Mutating a minibinder against a putative restriction endonuclease domain

A tryptophan stands near the start of a helix on our target, a putative restriction endonuclease domain-containing protein. That helix and a neighbouring strand form the site for an 83-residue minibinder.

Target sequence: MSELPHDERRWEIVLSAAVQIGDQLAGHGRVLSDVLIDFPAAPGGLAPDLAVIAPGAERNARGRYAGPDVEAVLEVAAPGGGHGTTAPVYADCGMPLFVVVDPVAGACTVHTAPAPGGVYREAERVPFGNDLFLPLGGRTAVVRTDEFPYGPPTPAAGPDAGRGIVDG

Starting binder: GEEPEEYARIEDDDVEIEVYAEDGKVVVRLIRNGGESIIELPFKLADVTVSVDDDEDSISITNPDGNRLIFYPNKPSRLVRRR

Backbone model:
Amino acid sequence: MSELPHDERRWEIVLSAAVQIGDQLAGHGRVLSDVLIDFPAAPGGLAPDLAVIAPGAERNARGRYAGPDVEAVLEVAAPGGGHGTTAPVYADCGMPLFVVVDPVAGACTVHTAPAPGGVYREAERVPFGNDLFLPLGGRTAVVRTDEFPYGPPTPAAGPDAGRGIVDG
Amino acid sequence: GEEPEEYARIEDDDVEIEVYAEDGKVVVRLIRNGGESIIELPFKLADVTVSVDDDEDSISITNPDGNRLIFYPNKPSRLVRRR
Repeated sequence: MSELPHDERRWEIVLSAAVQIGDQLAGHGRVLSDVLIDFPAAPGGLAPDLAVIAPGAERNARGRYAGPDVEAVLEVAAPGGGHGTTAPVYADCGMPLFVVVDPVAGACTVHTAPAPGGVYREAERVPFGNDLFLPLGGRTAVVRTDEFPYGPPTPAAGPDAGRGIVDG
Repeated sequence: GEEPEEYARIEDDDVEIEVYAEDGKVVVRLIRNGGESIIELPFKLADVTVSVDDDEDSISITNPDGNRLIFYPNKPSRLVRRR
């Protein structure tokens, strides 16, 4: 009866990207969604919204992939939030490709050229409707964004609607 | 050795698509051009319906919200919302 939580938009984007990339891997790795990965700069690991794992990578003794085997990460920005604490972790391990999808702005930012100090030196803004070109090892996956949902987030239903609260 | 439980499979010449569960998560295995690609989805086994459509030659994974991922051997996969 209430509208779906704002996370529905995140899931639609992640699932769309996962199947588009997966279709184009052709024997070159894995696409993982919301799976914990070991990164040197993040004790306990991180679970990116989407991670592309290099071909031939093996899970470690804890059953996890590690950051050096990750070719790309895609994250959907939370409303009002950002990726400021995760980008340094990815750049620190030399991850070549970090994509931030911002469904409020209706645009992606493609970060490349990881550098010492946990930064990406290059960024390209790609408005929705334009293709993302993702170099993944020896291949380029093309992700269409024209059907990504965007616009202001729908707030989760909550008790702070003024007319729904009695005496209080 | 016990194999992961297979929910659905289709084949067409050099293409094979399998959907199965491993460690409670749904996995899609795509075999194309002699290679294997894996999509590990954030879906729990109990939360989805997997179906095969023989007329359209496709496998669908539907979550409780009605969003469907549709895999075809010879054309791009699709995400269909709210069905």

All structures and effects on binding here are computed, not measured. In the starting model, binder Ile38 and Gln-sized Glu40 pair through their backbones with target Gly29, Val31 and Ser33. Binder Pro42 rests against the tryptophan, Trp11, while Phe43, Leu69 and Phe71 cover target Leu15 and Val19. Binder Arg32 and Arg81 form salt bridges with target Asp23 and Glu12, respectively. Each candidate is made from the best design so far, the incumbent, and compared with it. Mutations are always in the binder.

We begin with Ile39→Val, at a strand residue that lies against Gly22 of the target helix. The mutation is predicted to be deleterious. Valine only grazes target Ala18, Gly22 and Val31. Glycine has no side chain, so the binder probably needs isoleucine's extra carbon to reach it.

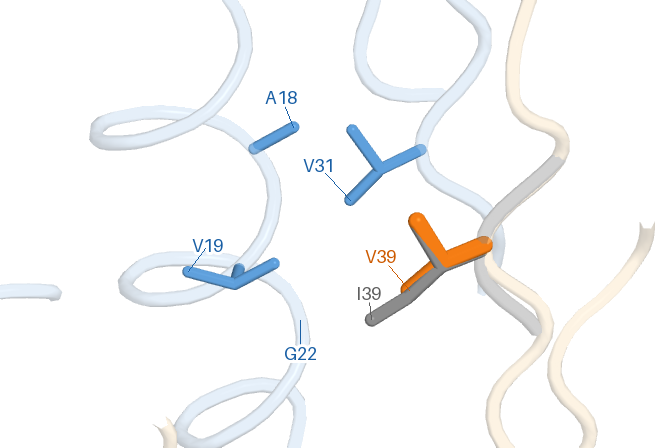
Ile39→Val near target Ala18, Gly22 and Val31, with the old side chain gray, the new one orange and target residues blue. The close-ups each come from a single predicted structure, whose polar contacts are dashed; the text follows the consensus of the predictions, so the two can differ.

Glu36→Tyr/Ile39→Lys changes the same isoleucine and a glutamate that skims target Gly27, His28 and Gly29. Predicted binding is far weaker. The model cannot place this candidate reliably, so there are no new contacts to read. Burying a charge against the helix is a plausible cause, though the tyrosine may contribute.

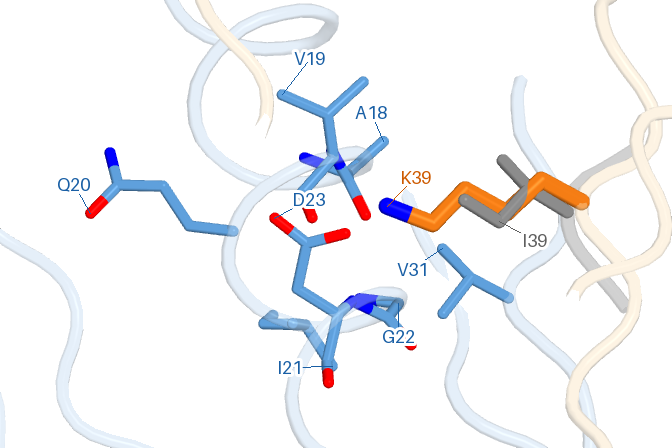
Ile39→Lys, superimposed on the earlier design's pose, near target Ala18, Gly22, Asp23 and Val31.

In Ile38→Tyr/Pro42→Arg/Asn67→Lys, the original isoleucine leans on target Arg30, the proline touches Trp11 and Ser33, and the asparagine brushes Glu12. The combination is expected to hurt. Lys67 gains a salt bridge to target Glu12, but Tyr38 loses the backbone bond to Gly29, and Arg42 lies against target Asp34 and Val35 instead of the proline's partners. These losses may outweigh the new charge pair, but no single mutation can be blamed.

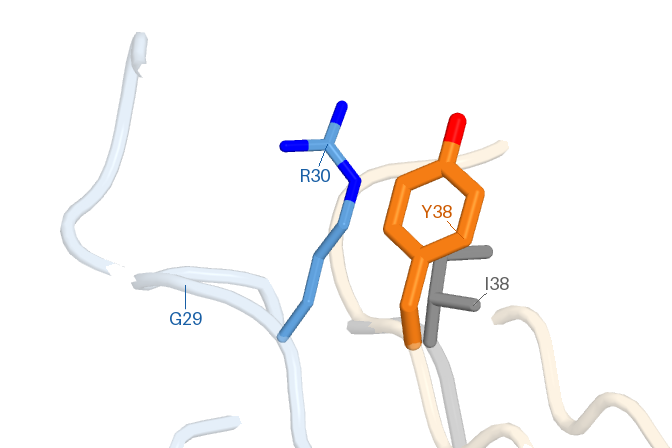
Ile38→Tyr beside target Gly29 and Arg30.

Phe43→Trp enlarges a loop aromatic that sits on target Leu15. Predicted binding is weaker. The tryptophan touches the same leucine, so the contacts do not explain the loss.

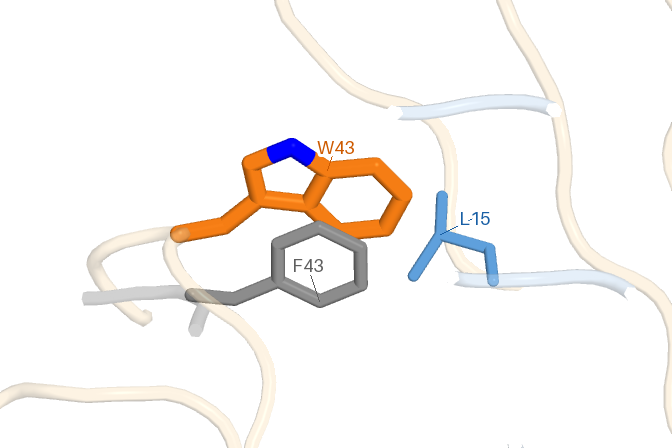
Phe43→Trp beside target Leu15.

Glu40→Gln removes the charge from a strand residue that touches target Leu32 and forms a salt bridge with Arg59. This is predicted to be beneficial, and the candidate becomes the incumbent. Glutamine keeps the backbone pairing and the Leu32 contact and also reaches target Val35, while binder Glu22 takes over the bridge to Arg59. A neutral amide may sit more comfortably beside these hydrophobic residues.

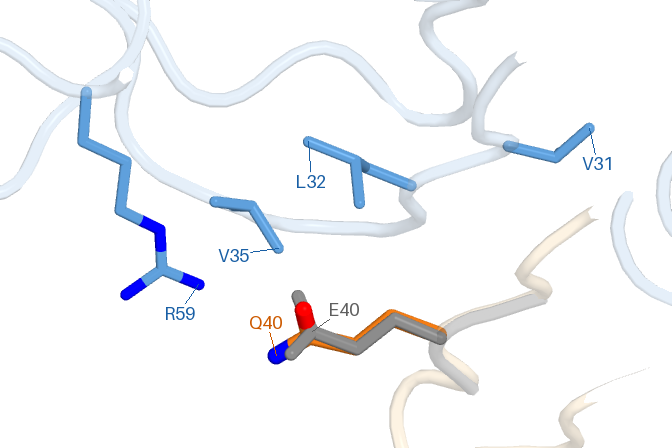
Glu40→Gln among target Val31, Leu32, Val35 and Arg59.

Asp65→Arg reverses the charge of a loop residue with no lasting target contact in the incumbent. It is predicted to be neutral and is not kept. The arginine forms a salt bridge with target Glu8, but such a pair may gain little over its interactions with water.

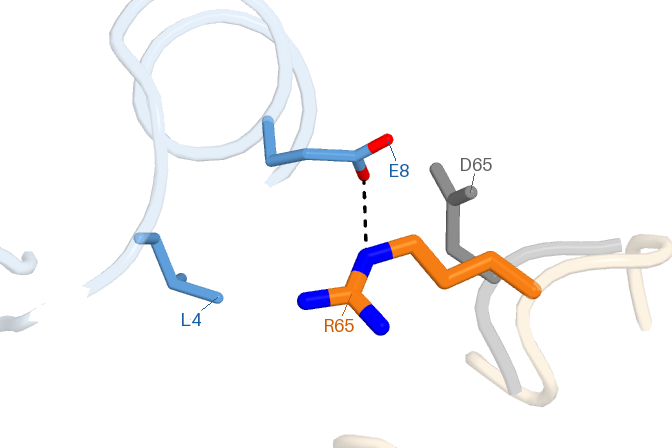
Asp65→Arg near target Leu4 and Glu8.

Leu30→Met/Asn67→Trp/Leu79→Phe alters the surface facing the helix. Leu30 hardly reaches target Gly22 and Asp23, Asn67 brushes Glu12, and Leu79 lies across Glu12, Leu15 and Ser16. The set is expected to help, and all three mutations join Gln40 in the incumbent. Met30 now meets target Gly22, Trp67 covers Leu15, and Phe79 keeps its predecessor's partners. Fuller coverage of the helix probably outweighs losses elsewhere, including the bridge to target Arg59, although the credit cannot be divided.

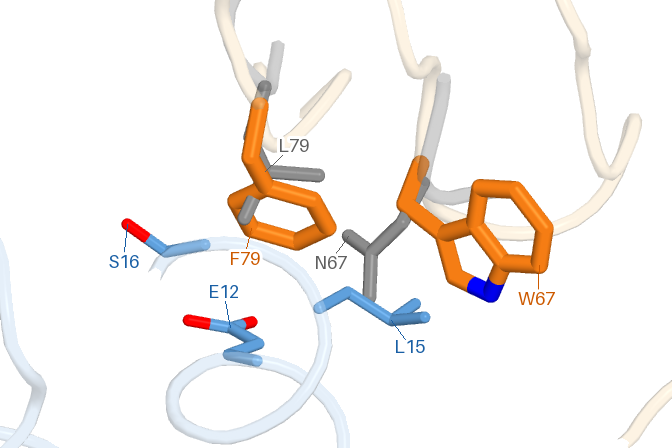
Leu79→Phe and Asn67→Trp around target Glu12, Leu15 and Ser16.

Pro42→Met replaces the ring that rests on target Trp11 and Ser33. Predicted binding is much weaker. Methionine makes a backbone hydrogen bond to Ser33 and touches target Asp34, but leaves Trp11. Proline likely both fits against the tryptophan and holds the loop in shape as it emerges from the paired strand.

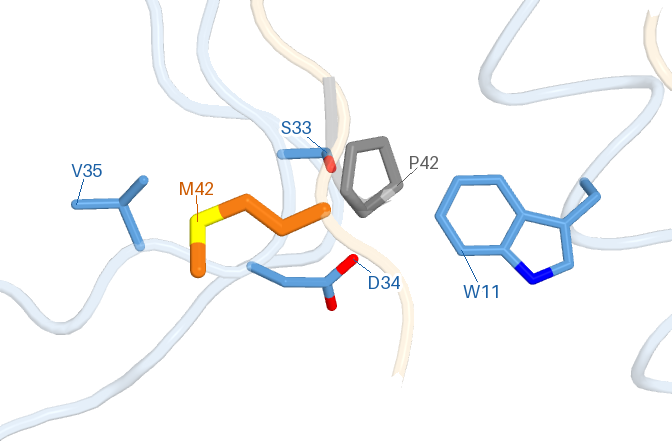
Pro42→Met beside target Trp11, Ser33, Asp34 and Val35.

Asp65→Arg is now tried in the updated incumbent, where the aspartate still has no steady partner. Predicted binding is essentially unchanged, and the incumbent stays. The salt bridge to target Glu8 forms again, with no evident return.

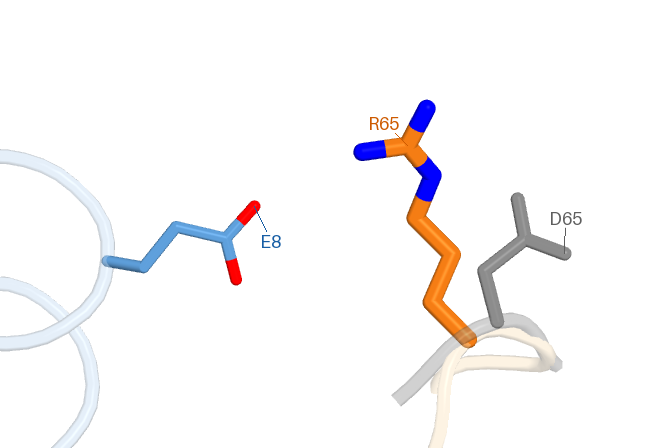
Asp65→Arg beside target Glu8.

Pro42→Met/Asp65→Arg/Trp67→Asn combines those two mutations with removal of the tryptophan covering target Leu15. It is predicted to be strongly deleterious. Arg65 and Asn67 both make polar contacts with target Glu8, but position 42 loses Trp11, position 67 loses Leu15, and the binder shifts. The polar contacts seem a poor substitute for that packing.

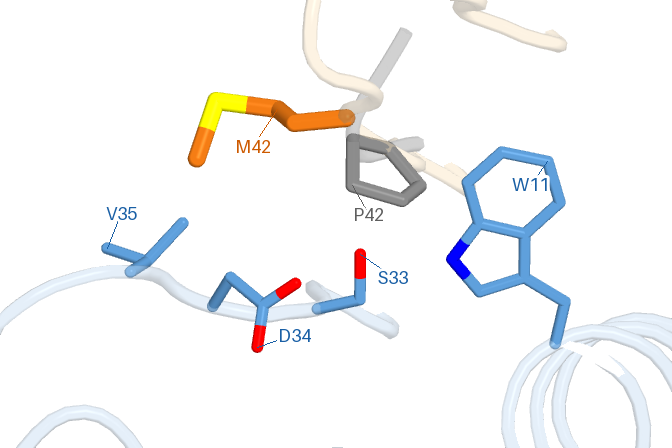
Pro42→Met in this triple mutant, with target Trp11, Ser33, Asp34 and Val35.

Pro42→Met/Ser51→Glu changes the proline on target Trp11 along with a serine that has no stable target contact. This is expected to hurt badly. Met42 again turns to target Asp34, Glu51 finds no partner, and contacts with target Val19, Leu25 and Gly27 are lost elsewhere. Given its effect alone, the proline mutation is the likely cause.

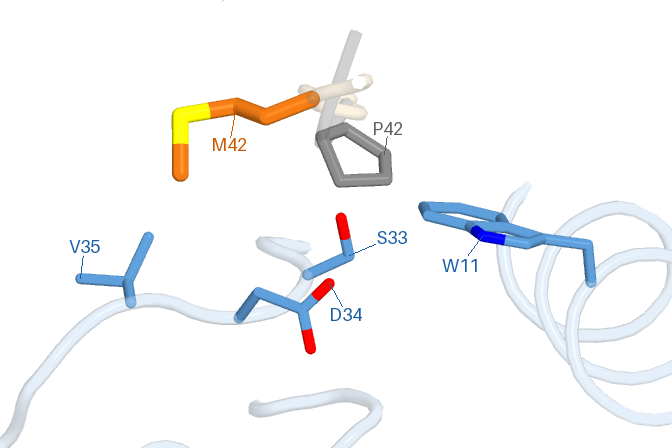
Pro42→Met in the candidate carrying Glu51, near target Trp11, Ser33 and Asp34.

Pro42→Met/Ile59→Val/Asn63→Ser adds to the proline mutation two changes at strand residues that do not steadily touch the target. Predicted binding is weaker. Here Met42 touches Trp11 as well as Asp34, which might explain why the loss is smaller than with methionine alone. Val59 and Ser63 make no lasting contact, so their role is unclear.

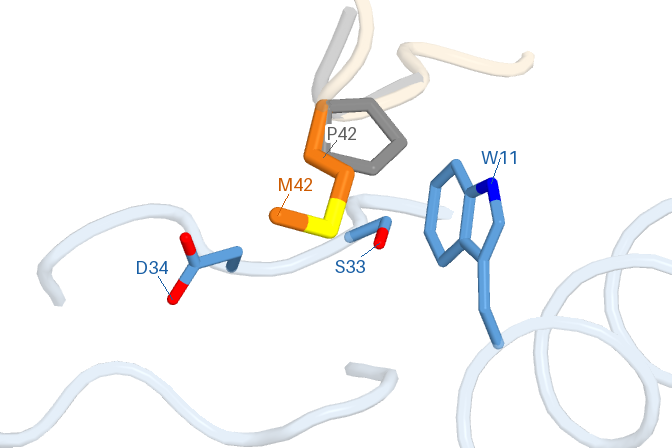
Pro42→Met in the candidate carrying Val59 and Ser63, near target Trp11, Ser33 and Asp34.

Gly35→Glu puts a side chain where the binder strand just skims target Gly27 and His28. The mutation is predicted to be deleterious. Glutamate lies against Gly27 and hydrogen-bonds to His28, but the backbone bonds from binder Glu36 to target Gly27 and from binder Ile38 to target Gly29 disappear. Making room for it seems to disturb the strand pairing.

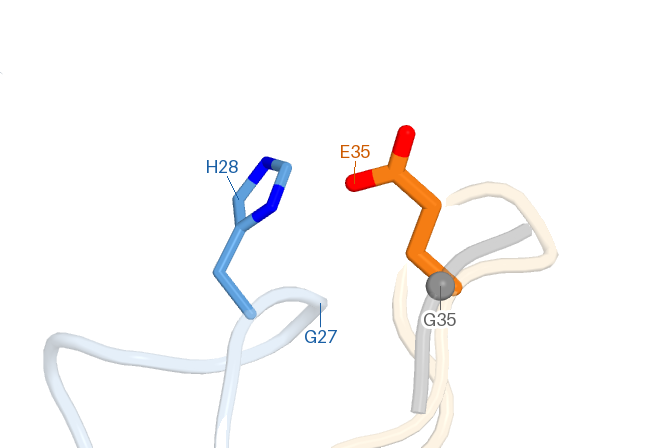
Gly35→Glu beside target Gly27 and His28.

In Met30→Val/Leu41→Gly/Phe79→Tyr, the methionine starts on target Gly22, the leucine grazes Leu15, Ala18 and Ser33, and the phenylalanine covers Glu12, Leu15 and Ser16. Predicted binding is far weaker. Val30 no longer reaches the target, Gly41 only brushes Ser33, and Tyr79 loses Ser16. Thinner packing along the helix is the probable cause, perhaps compounded by a more flexible loop.

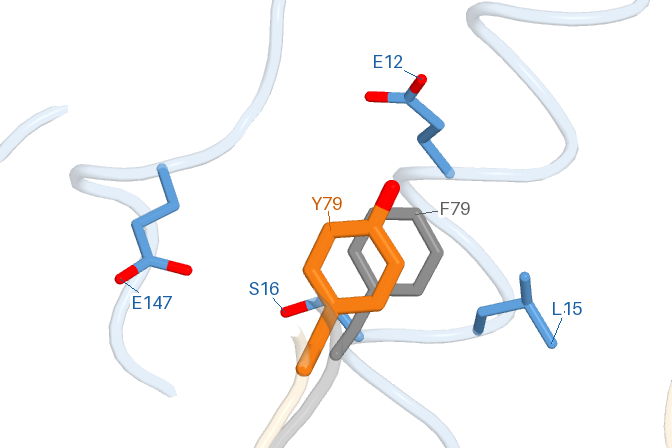
Phe79→Tyr among target Glu12, Leu15, Ser16 and Glu147.

Met30→Phe/Pro42→Met/Ser58→Tyr changes the residues on target Gly22 and Trp11, plus a serine with no regular target partner. It is expected to hurt considerably. The binder moves, neither new aromatic holds a contact, and Met42 has only a backbone hydrogen bond to target Ser33. Losing the proline could suffice, so we learn little about the other two mutations.

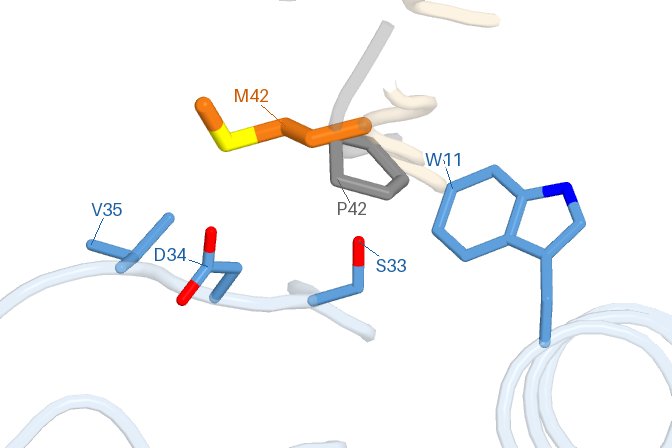
Pro42→Met in the candidate carrying Phe30 and Tyr58, near target Trp11, Ser33 and Asp34.

Leu41→Phe/Asn63→Ser replaces the leucine that grazes target Leu15, Ala18 and Ser33, and an asparagine without a steady contact. Predicted binding is stronger, and both mutations enter the incumbent. Phe41 settles onto target Leu15 and Val19, and binder Ile39 now also reaches Ala18. Since Ser63 makes no lasting contact, the ring filling spare room is the likelier explanation, though neither mutation is tested alone.

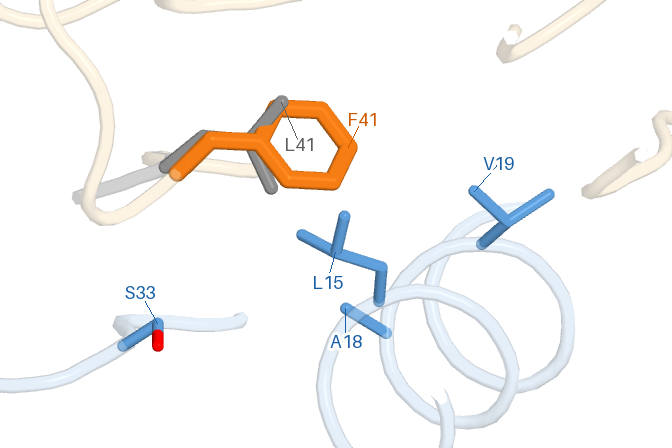
Leu41→Phe among target Leu15, Ala18, Val19 and Ser33.

Ser37→Thr/Pro42→Met alters a serine tucked against target Leu25 and Gly27 and the proline on Trp11 and Ser33. The pair is predicted to be strongly deleterious. Thr37 hydrogen-bonds to the Gly27 backbone and Met42 moves to target Val35. The binder shifts, pulling its Met30 off Gly22 and its Phe43 off Leu15. The proline's loss may again be enough, leaving threonine's effect uncertain.

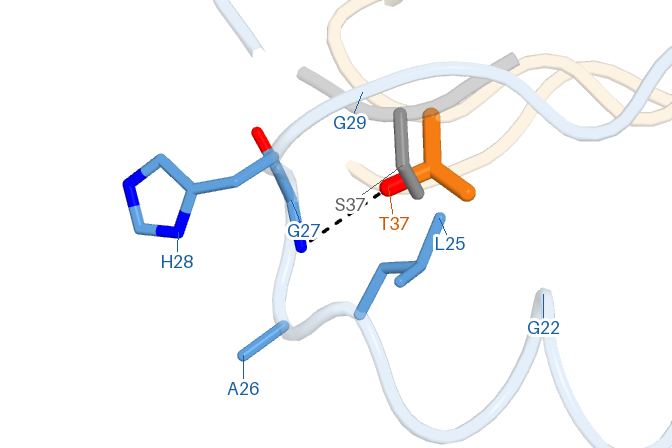
Ser37→Thr near target Gly22, Leu25, Gly27 and Gly29.

Ser37→Leu changes only that serine beside target Leu25 and Gly27. Predicted binding is much weaker. Leucine touches Gly22 and Gly27, but the binder is displaced, and its Met30 and Ile39 lose their packing on the helix. The larger side chain probably acts as a wedge.

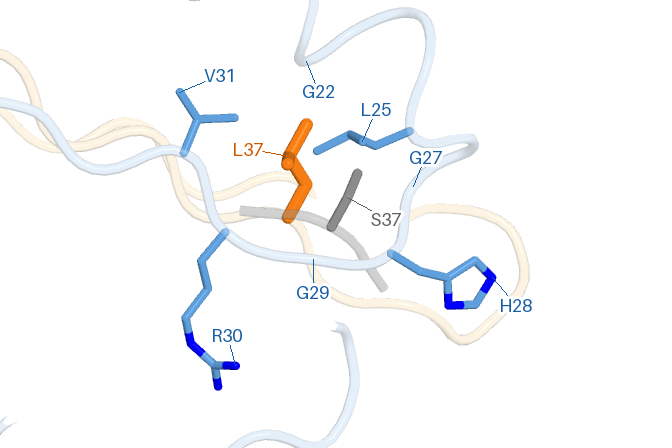
Ser37→Leu near target Gly22, Leu25, Gly27 and Val31.

The best design carries Leu30→Met/Glu40→Gln/Leu41→Phe/Asn63→Ser/Asn67→Trp/Leu79→Phe. Its predicted binding is far stronger than that of the starting design, and its interface is modelled with confidence.

Final binder: GEEPEEYARIEDDDVEIEVYAEDGKVVVRMIRNGGESIIQFPFKLADVTVSVDDDEDSISITSPDGWRLIFYPNKPSRFVRRR

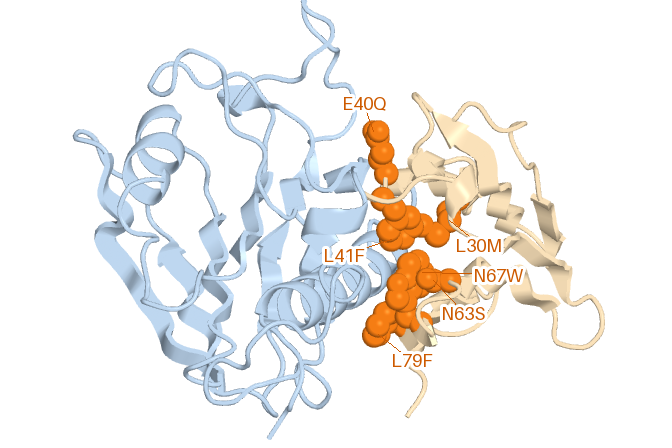
The final complex, with the target pale blue, the binder pale orange and side chains that differ from the start as orange spheres.

The predictions favor a binder that pairs its backbone at positions 36, 38 and 40 with target Gly27 through Ser33 and covers the adjacent helix with hydrophobic side chains. On the binder, that means Met30 and Ile39 long enough to reach target Gly22, and aromatics at 41, 43, 67 and 79 around target Leu15, with phenylalanine preferred to tryptophan at 43. It also means proline at 42 against target Trp11, neutral glutamine at 40, and small residues at 35 and 37. The salt bridges from binder Arg32 and Arg81 remain in the best design, though no mutation tests them.

The same predictions argue against replacing Pro42, shortening the side chains that reach the helix, or crowding the start of the paired strand, and less firmly against a charge at 39. An extra salt bridge to target Glu8 brings no predicted gain.